Antibody Fv substitutions against the putative ferredoxin-like protein YdhY

The starting design is an antibody Fv whose heavy chain (HC) and light chain (LC) both rest on the putative ferredoxin-like protein YdhY from Bacillota. All structures and binding outcomes here are computed, not measured.

Target sequence: MARLKLNKNFCTGCRTCEYACSLAHGGAYNPEHSRIRLYRTGCLQIEARYCVQCSRPRCVGACPRGAIHKQDEKVTIDPELCDGCGICQGICNRIMLDRATEKAVMCDGCGACVPACPERALALS

Starting design: VH: QVQLVQSGAELKKPGASVKLSCKASGYTSKLYYFSWVKQATGQGLEWIGEIIPYTGTTYYNEKFKGRATLTADKSTSTAYMELRSLRSEDSAVYFCARNSDNQPLSIWGTGTTVTVSS VL: DIQMTQSPSSLSASVGDRVTITCKASDHLDDEVAWYQQKPGQAPRLLISGADKLETGVPSRFSGSGTGKDYTLTISSLQPEDFATYYCQQNLDLPYTFGGGTKVEIK

Modelled complex:
């Protein structure tokens, strides 16, 4: 399965990818629904966090409500089962909490952020 | 802070089993896991598997699946690894380790030496 | 499984030397790389997480760099206490895998 990958050498930290992702998943032109998030971690250092769609996802075993599943090589979170407890984020910092719904979300490989990046720093492969 | 206290050295014969323990002391959060790592004499490090005590979920390196069993006791903050059908190549130091958050293995025990002699 | 190819397997260096150790991964790691130091008879000690984040209490002469599949540990000015074996590890996907190690010896 193709997954999102970032070349940090091209990333400027402009956060356009966050807005594109939020728009695609929540219809809001702001970053609150974004499943990719950029963090400044030091002087001129940028960290991007997004689900890498692990082959052996630890997050499935971490959810006490059984909201996280792997089916057909895709890891998904059932929003009806998720209560927003955040336990999965303690195991994997690539799982985001949607700031509006307060439920866990993860990159689904939709690719909306790829053409949105002005530096072409993101790819699905 | 958190310290991992491992059980003492073991001397075993081929075909026997061994059960190693790893007790966490100090403050611990619910959001942690224990990993087990093998290091044979003069060799590198090999990840065996992990257990998430909160859910009881285990993950194994396929190389050890079927012979290694990981368990944990949340009430005593103790993780266990049982290794069955011991062979001479199982002679090694076995480390337990855990994360303090979602970081890589930042907290390590001092290791338990297992010697399997024919 | 993601393979980690670490080089060199050993090196000889003098106090004050700049030391560079490299790891190449078989797949893109998204910076999920850790570096460990291990002295004889001891457990590994985490030096660097996330490819370039120095752990608390680790001297600033240690640094990490890299992206994608290629990662580097650098010791800018080797000290007597730095003679040890160093391992890289990927922590992106299970099973976690380690490089073969680099033994840094006194010249």
């Amino acid at each position: 399965m193709a997954r999102l990958k970032l070349n940090k050498n091209f990333c400027t930290g402009c956060r356009t990818c966050e807005y594109a992702c939020s728009l695609a998943h929540g219809g809001a032109y702001n970053p609150e629904h974004s499943r990719i998030r950029l963090y400044r971690t030091g002087c001129l250092q940028i960290e991007a966090r997004y689900c890498v769609q692990c082959s052996r996802p630890r997050c499935v075993g971490a959810c006490p409500r059984g909201a996280i599943h792997k089916q057909d090589e895709k890891v998904t979170i059932d929003p009806e089962l998720c209560d927003g407890c955040g336990i999965c984020q303690g195991i994997c910092n690539r799982i985001m909490l949607d700031r509006a719904t307060e439920k866990a979300v993860m990159c689904d490989g939709c690719g909306a952020c790829v053409p949105a990046c002005p530096e072409r720093a993101l790819a699905l492969s | 802070q958190v310290q991992l206290v491992q059980s003492g050295a073991e001397l075993k014969k081929p075909g026997a089993s061994v059960k190693l323990s790893c007790k966490a002391s100090g403050y611990t959060s619910k959001l942690y896991y224990f990993s087990w790592v093998k290091q044979a004499t003069g060799q590198g490090l090999e990840w065996i598997g992990e257990i998430i005590p909160y859910t009881g979920t285990t993950y194994y390196n396929e190389k050890f699946k079927g012979r290694a069993t990981l368990t944990a006791d949340k009430s005593t903050s103790t993780a266990y690894m049982e290794l069955r059908s011991l062979r001479s190549e199982d002679s090694a130091v076995y480390f337990c380790a855990r994360n303090s958050d979602n970081q890589p293995l930042s907290i390590w025990g001092t290791g338990t030496t297992v010697t399997v002699s024919s | 499984d993601i393979q980690m190819t670490q080089s060199p397997s050993s090196l000889s260096a003098s106090v004050g030397d700049r030391v560079t150790i490299t790891c190449k991964a078989s797949d893109h790691l998204d910076d999920e790389v850790a570096w460990y130091q291990q002295k004889p008879g001891q457990a590994p000690r985490l030096l660097i997480s996330g490819a370039d984040k120095l752990e608390t209490g680790v001297p600033s002469r240690f640094s990490g760099s890299g992206t994608g599949k290629d990662y580097t540990l650098t010791i800018s000015s080797l000290q007597p206490e730095d003679f040890a074996t160093y391992y890289c590890q990927q922590n992106l996907d299970l099973p976690y895998t380690f490089g073969g190690g680099t033994k840094v010896e006194i010249k």

Numbering is sequential along each chain, and residues without an HC or LC label are the target's. HC Tyr33, HC Glu50, HC Tyr59 and LC Tyr96 surround Arg58, while HC Leu31 and HC Tyr54 lean on Ile87. LC Asp30, LC Asp31 and LC Glu32 form salt bridges with Arg3, Lys8 and Arg94, respectively, and LC Asp93 hydrogen-bonds to the loop at Ser55. Each mutant is built from and compared with the template, the best design so far.

1. Is the HC Leu31Phe mutant predicted to out-bind the template? Result: No, it ties. In CDR-H1, leucine touches Ile87 and Gly90 on a target helix, whereas phenylalanine touches only Ile87. Either hydrophobic side chain seems acceptable, and the template stays.

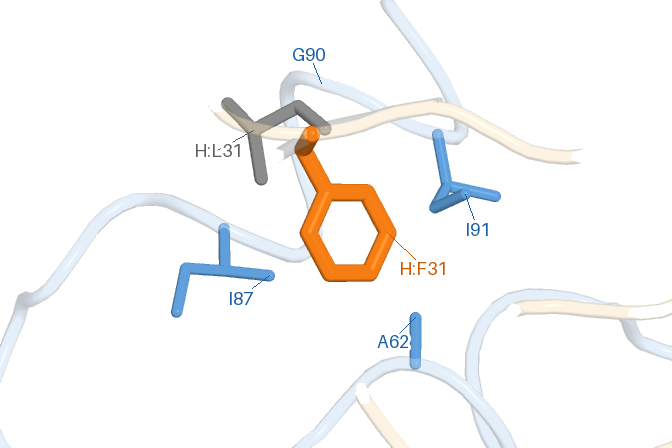
HC Leu31Phe near Ile87 and Gly90, with the old side chain gray, the new one orange and target residues blue. These views use one predicted model apiece and draw its polar contacts as dashes; some don't hold up in repeat predictions, and the text doesn't count them.

2. Is LC Asp31Tyr likely to make the binder stickier? Result: Yes, likely stickier. This CDR-L1 position gives up its salt bridge with Lys8, but tyrosine still lies against that lysine and hydrogen-bonds to the backbone of Leu6 and Lys8. A ring may suit this surface better than a small charged group. The mutant becomes the template.

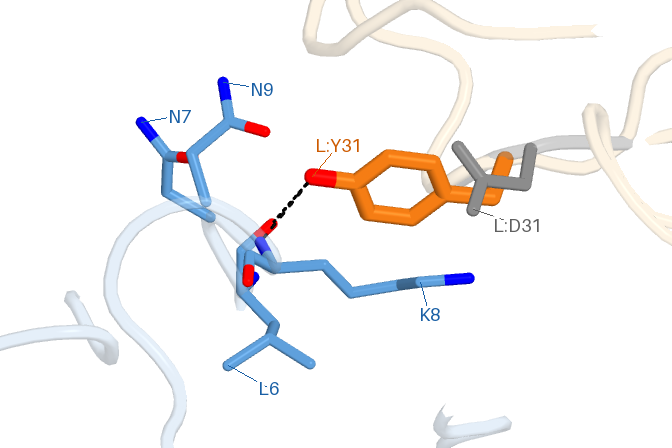
LC Asp31Tyr beside Leu6 and Lys8.

3. True or false: HC Leu31Ile, HC Tyr33Pro and LC Leu94Pro together strengthen predicted binding. Result: False; it weakens. Isoleucine preserves the contacts with Ile87 and Gly90, but both proline substitutions remove packing against Arg58, with HC Pro33 meeting Ile91 instead. Uncovering the arginine or constraining the loop backbones could be responsible.

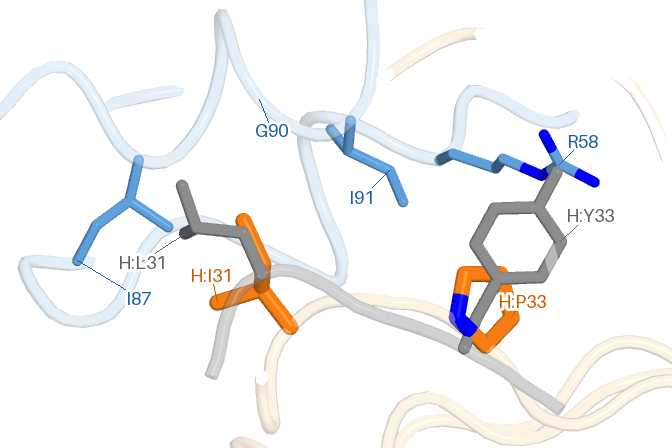
HC Leu31Ile and HC Tyr33Pro near Arg58, Ile87 and Ile91, with the old binder laid onto the new pose.

4. After HC Tyr33Val, LC Leu29Trp and LC Asp93Glu, is the binder expected to attach better? Result: No, less well. Valine only grazes Arg58 and Ile91, while tryptophan adds packing on Arg3 and Val52. The longer LC Glu93 reaches Arg3 for a salt bridge but loses the hydrogen bond to the Arg56 backbone. The new contacts evidently do not compensate.

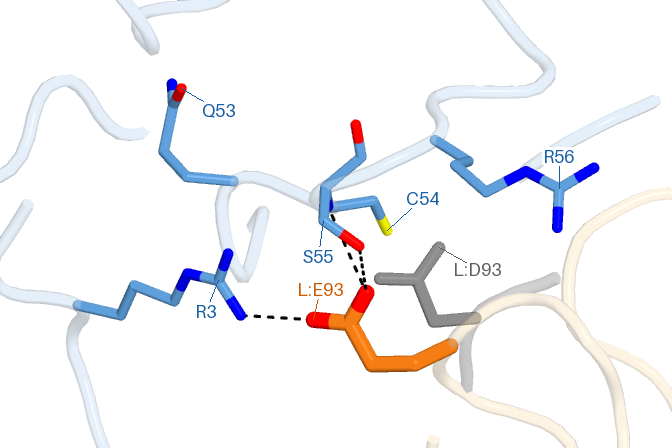
LC Asp93Glu near Arg3, Ser55 and Arg56.

5. What is the predicted outcome of HC Glu50Arg, LC Asp52Arg and LC Asp93Ser? Result: Greatly impaired binding. The mutant has no reliable pose, so its contacts are unknown. In the template, HC Glu50 pairs with Arg58, LC Asp52 pairs with Lys8, and LC Asp93 holds the Ser55 loop. Putting arginines opposite positive residues plausibly causes repulsion.

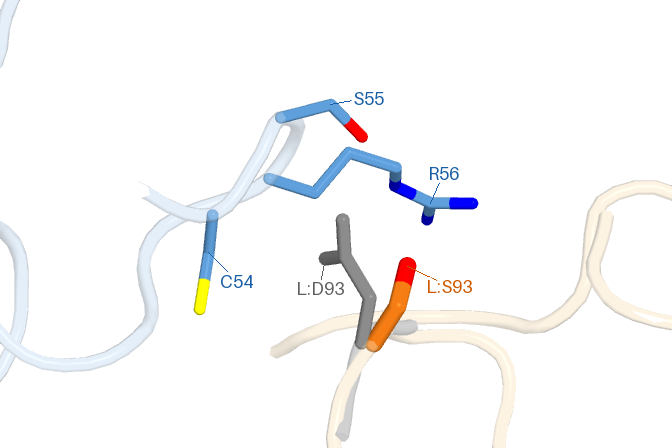
LC Asp93Ser near Cys54, Ser55 and Arg56, with the mutant laid onto the earlier design's pose.

6. Can the mutant with HC Tyr59Trp, LC Asp30Leu and LC Gly50Arg out-bind the template in the prediction? Result: No, it ties. Tryptophan stays against Arg58 but drops the backbone hydrogen bonds to Arg58 and Gly61. Leucine trades polar contacts, including the Arg3 salt bridge, for packing. Arginine gains a salt bridge with Glu47 but approaches the like-charged Arg49. Gains and losses may cancel.

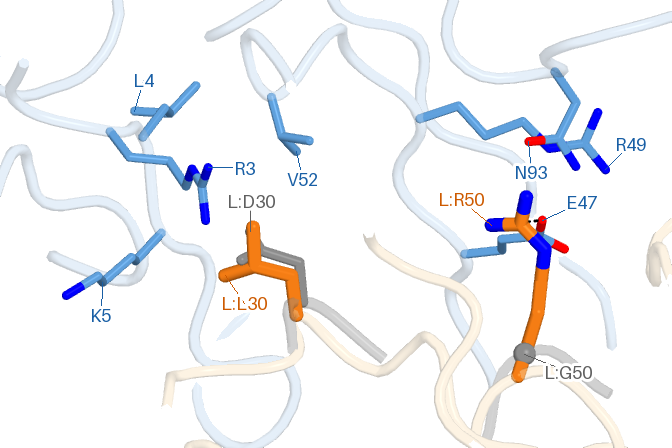
LC Asp30Leu and LC Gly50Arg near Arg3, Lys5, Glu47 and Arg49.

7. Is HC Gln103Glu likely to make the binder stickier? Result: No, likely unchanged. Neither side chain at this CDR-H3 position makes steady contact with the target, so the added charge appears to have no partner.

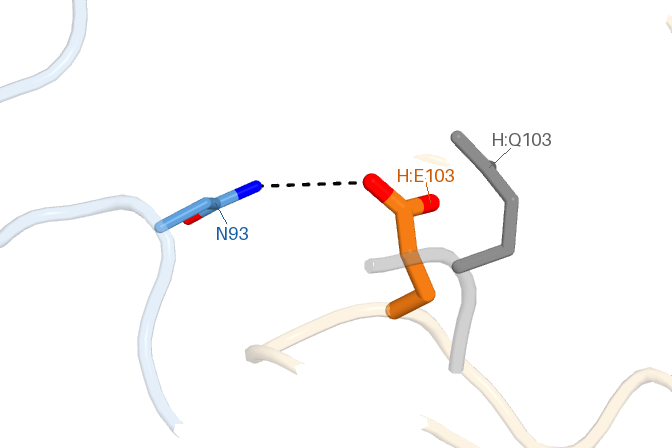
HC Gln103Glu with Asn93 of the target.

8. True or false: HC Tyr33Phe strengthens predicted binding. Result: False; it is essentially unchanged. The ring remains against Arg58 and now also touches Ile91. The hydroxyl seems dispensable, and the template stays as it is.

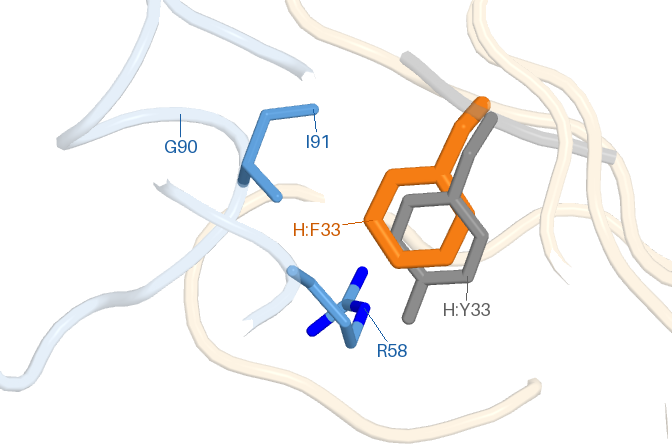
HC Tyr33Phe near Arg58 and Ile91.

9. With HC Leu31Phe, HC Tyr33Phe and HC Tyr54Trp, should the binder be expected to attach better? Result: No, about as before. The phenylalanines contact Ile87, Arg58 and Ile91. In CDR-H2, tryptophan keeps Ile87, exchanges Pro64 for Ala62 and Ile91, and hydrogen-bonds to the Ala62 backbone. HC Tyr59 and LC Leu94 lose contacts with Arg58, possibly offsetting these gains.

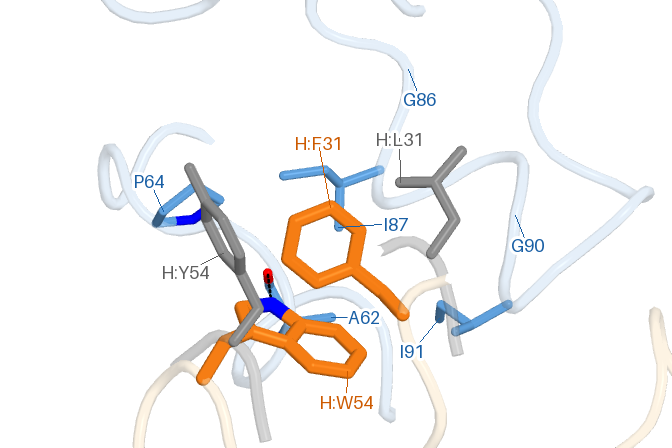
HC Tyr54Trp and HC Leu31Phe near Ala62, Ile87 and Ile91.

10. How does HC Tyr33Gly affect modelled binding? Result: It is about unchanged. Glycine loses the packing on Arg58, while elsewhere LC Asp1 gains a salt bridge with Arg56. The ring is apparently not essential, so its loss alone is a poor explanation for the earlier proline and valine mutants.

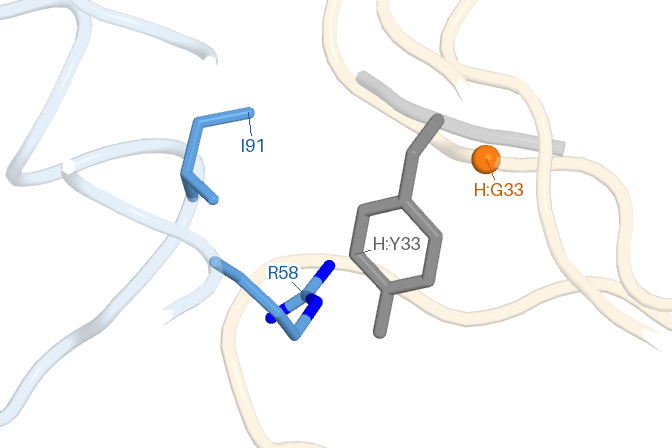
HC Tyr33Gly near Arg58 and Ile91.

11. Is the LC Leu92Ile mutant predicted to out-bind the template? Result: No, it ties. Both isomers rest on Val52, suggesting that this CDR-L3 contact is indifferent to where the side chain branches.

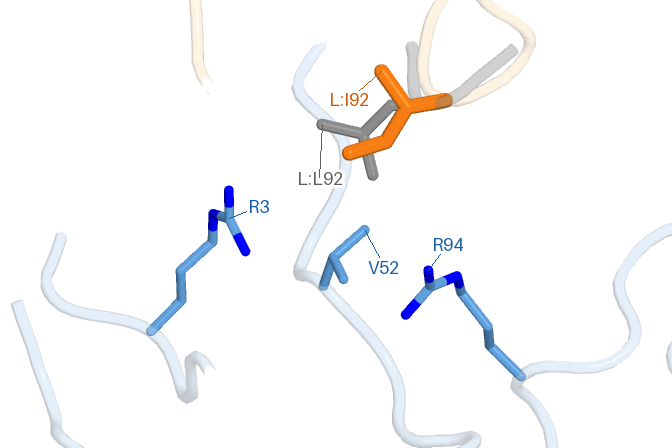
LC Leu92Ile near Val52 and Arg94.

12. Are HC Thr55Asn, HC Asn102Gly and LC Asp30Asn likely to make the binder stickier? Result: No, likely unchanged. HC Asn55 keeps the hydrogen bond to the Gly61 backbone, and HC Gly102 hardly reaches Asn93. LC Asn30 retains the hydrogen bond to Tyr50 but loses the Arg3 salt bridge, which again looks expendable.

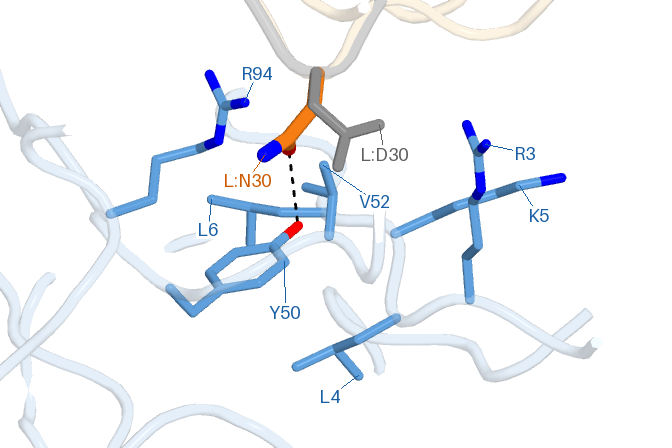
LC Asp30Asn near Arg3, Tyr50 and Arg94.

13. True or false: HC Tyr33Leu, HC Glu50Lys and HC Thr57Val strengthen predicted binding. Result: False; it becomes far weaker. Leucine contacts Ile91 instead of Arg58, and lysine replaces the Arg58 salt bridge with a like charge that scarcely makes contact. Valine cannot supply threonine's hydrogen bond to Gly61, and HC Thr55 and HC Tyr59 lose theirs too. Charge reversal is a suspect, though it is not tested alone.

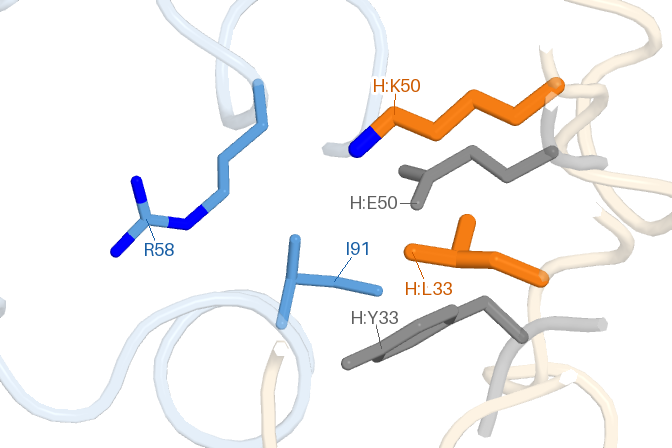
HC Tyr33Leu and HC Glu50Lys near Arg58 and Ile91.

14. After HC Tyr33Asn, LC His28Val and LC Leu29Arg, is the binder expected to attach better? Result: No, much less well. Asparagine touches Ile91 instead of Arg58. Valine loses histidine's main-chain hydrogen bond to Arg3 and only brushes Lys5. Arginine finds no steady partner, and its charge may be unwelcome near this basic strand.

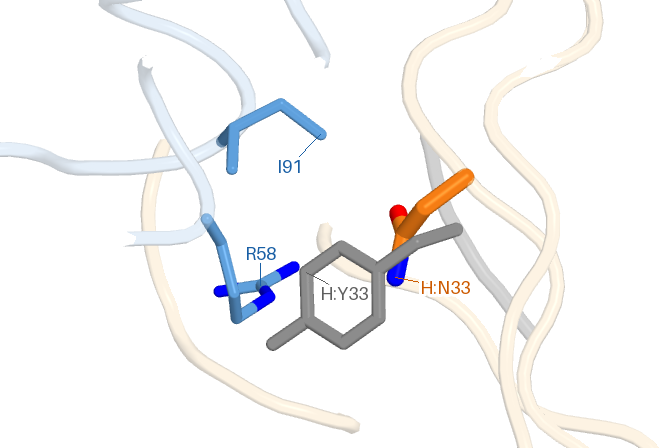
HC Tyr33Asn near Arg58 and Ile91.

15. What is the predicted outcome of LC Tyr31Phe? Result: Essentially unchanged binding. Phenylalanine loses the hydrogen bonds to the target backbone but nestles against Leu6, Lys8, Ala48 and Tyr50. This suggests that the ring matters more than the hydroxyl. The template keeps tyrosine.

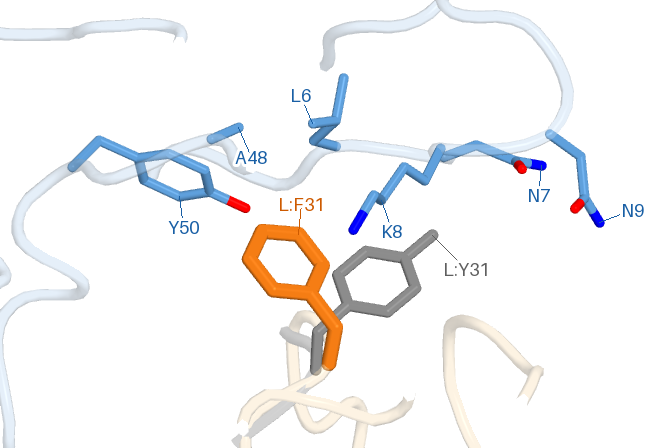
LC Tyr31Phe among Leu6, Lys8, Ala48 and Tyr50.

16. Can the mutant with LC Tyr31Phe, LC Asp52Trp and LC Asp93Asn out-bind the template in the prediction? Result: No, it falls far short. Phenylalanine, tolerated alone, still lies on Leu6 and Lys8. Tryptophan exchanges the Lys8 salt bridge for packing on Gln45 and Glu47, while asparagine holds Ser55 but releases Cys54 and Arg56. Losing one or both aspartates probably accounts for the drop.

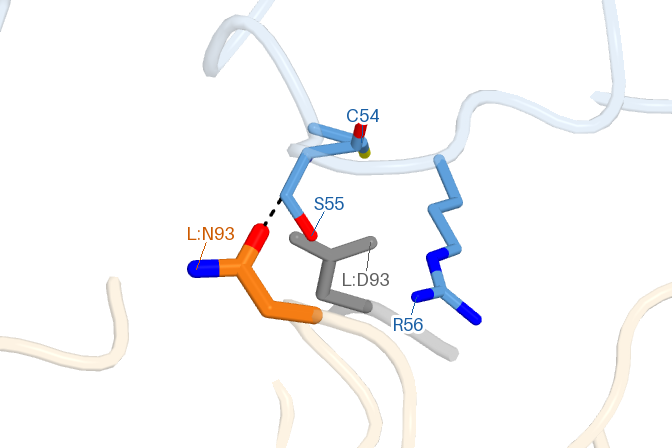
LC Asp93Asn near Cys54, Ser55 and Arg56.

17. Are HC Leu31Phe, HC Tyr33Phe and HC Asp101Asn likely to make the binder stickier? Result: Yes, likely stickier. HC Phe31 covers Ile87 and Gly90, and HC Phe33 spans Arg58 and Ile91. HC Asn101 settles on Ile91, where aspartate had no steady contact, and HC Asn102, LC Asn91 and LC Leu92 gain contacts with Arg94. A neutral amide may suit the hydrophobic surface better, but it is never tested without the phenylalanines, so the gain belongs to the combination. This mutant becomes the template.

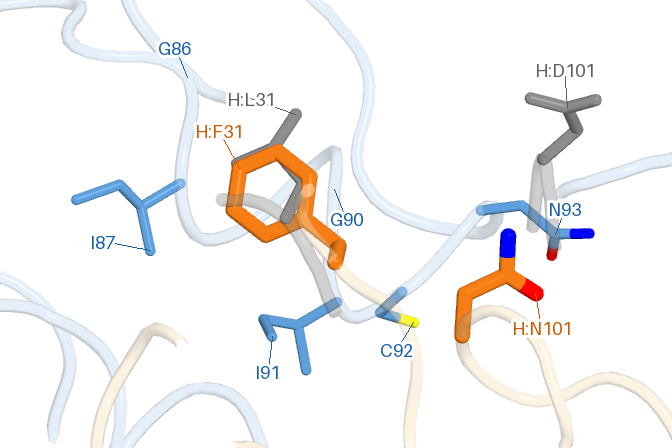
HC Leu31Phe and HC Asp101Asn near Ile87, Gly90 and Ile91.

The best design overall carries LC Asp31Tyr, HC Leu31Phe, HC Tyr33Phe and HC Asp101Asn. It is predicted to bind far better than the starting design, with a confidently modelled interface.

Final design: VH: QVQLVQSGAELKKPGASVKLSCKASGYTSKFYFFSWVKQATGQGLEWIGEIIPYTGTTYYNEKFKGRATLTADKSTSTAYMELRSLRSEDSAVYFCARNSNNQPLSIWGTGTTVTVSS VL: DIQMTQSPSSLSASVGDRVTITCKASDHLDYEVAWYQQKPGQAPRLLISGADKLETGVPSRFSGSGTGKDYTLTISSLQPEDFATYYCQQNLDLPYTFGGGTKVEIK

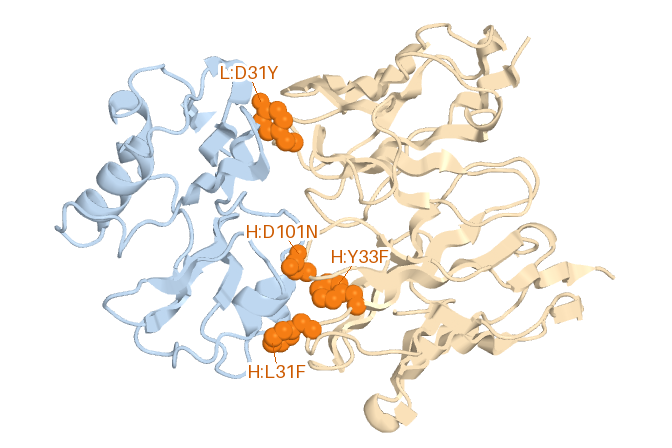
The whole final complex, with the target pale blue, the binder pale orange and side chains that differ from the start as orange spheres.

What does this target want from a binder? The predictions favor acidic side chains facing its basic surface: HC Glu50 at Arg58, LC Asp52 at Lys8 and LC Glu32 at Arg94, although the last is never varied. They also favor retaining LC Asp93 on the Ser55 loop and LC His28 beside Arg3 and Lys5. At LC 31 they prefer an aromatic ring against Lys8, even at the cost of a salt bridge. Over Ile87 and Ile91, they favor phenylalanines at HC 31 and HC 33 combined with a neutral asparagine at HC 101. LC 30, LC 92 and HC 103 tolerate the changes tried.

The predictions argue against positive charge at HC 50 and against replacing LC Asp52 or LC Asp93. Every mutant with such a change fares worse, though always alongside other substitutions, so the individual costs remain uncertain.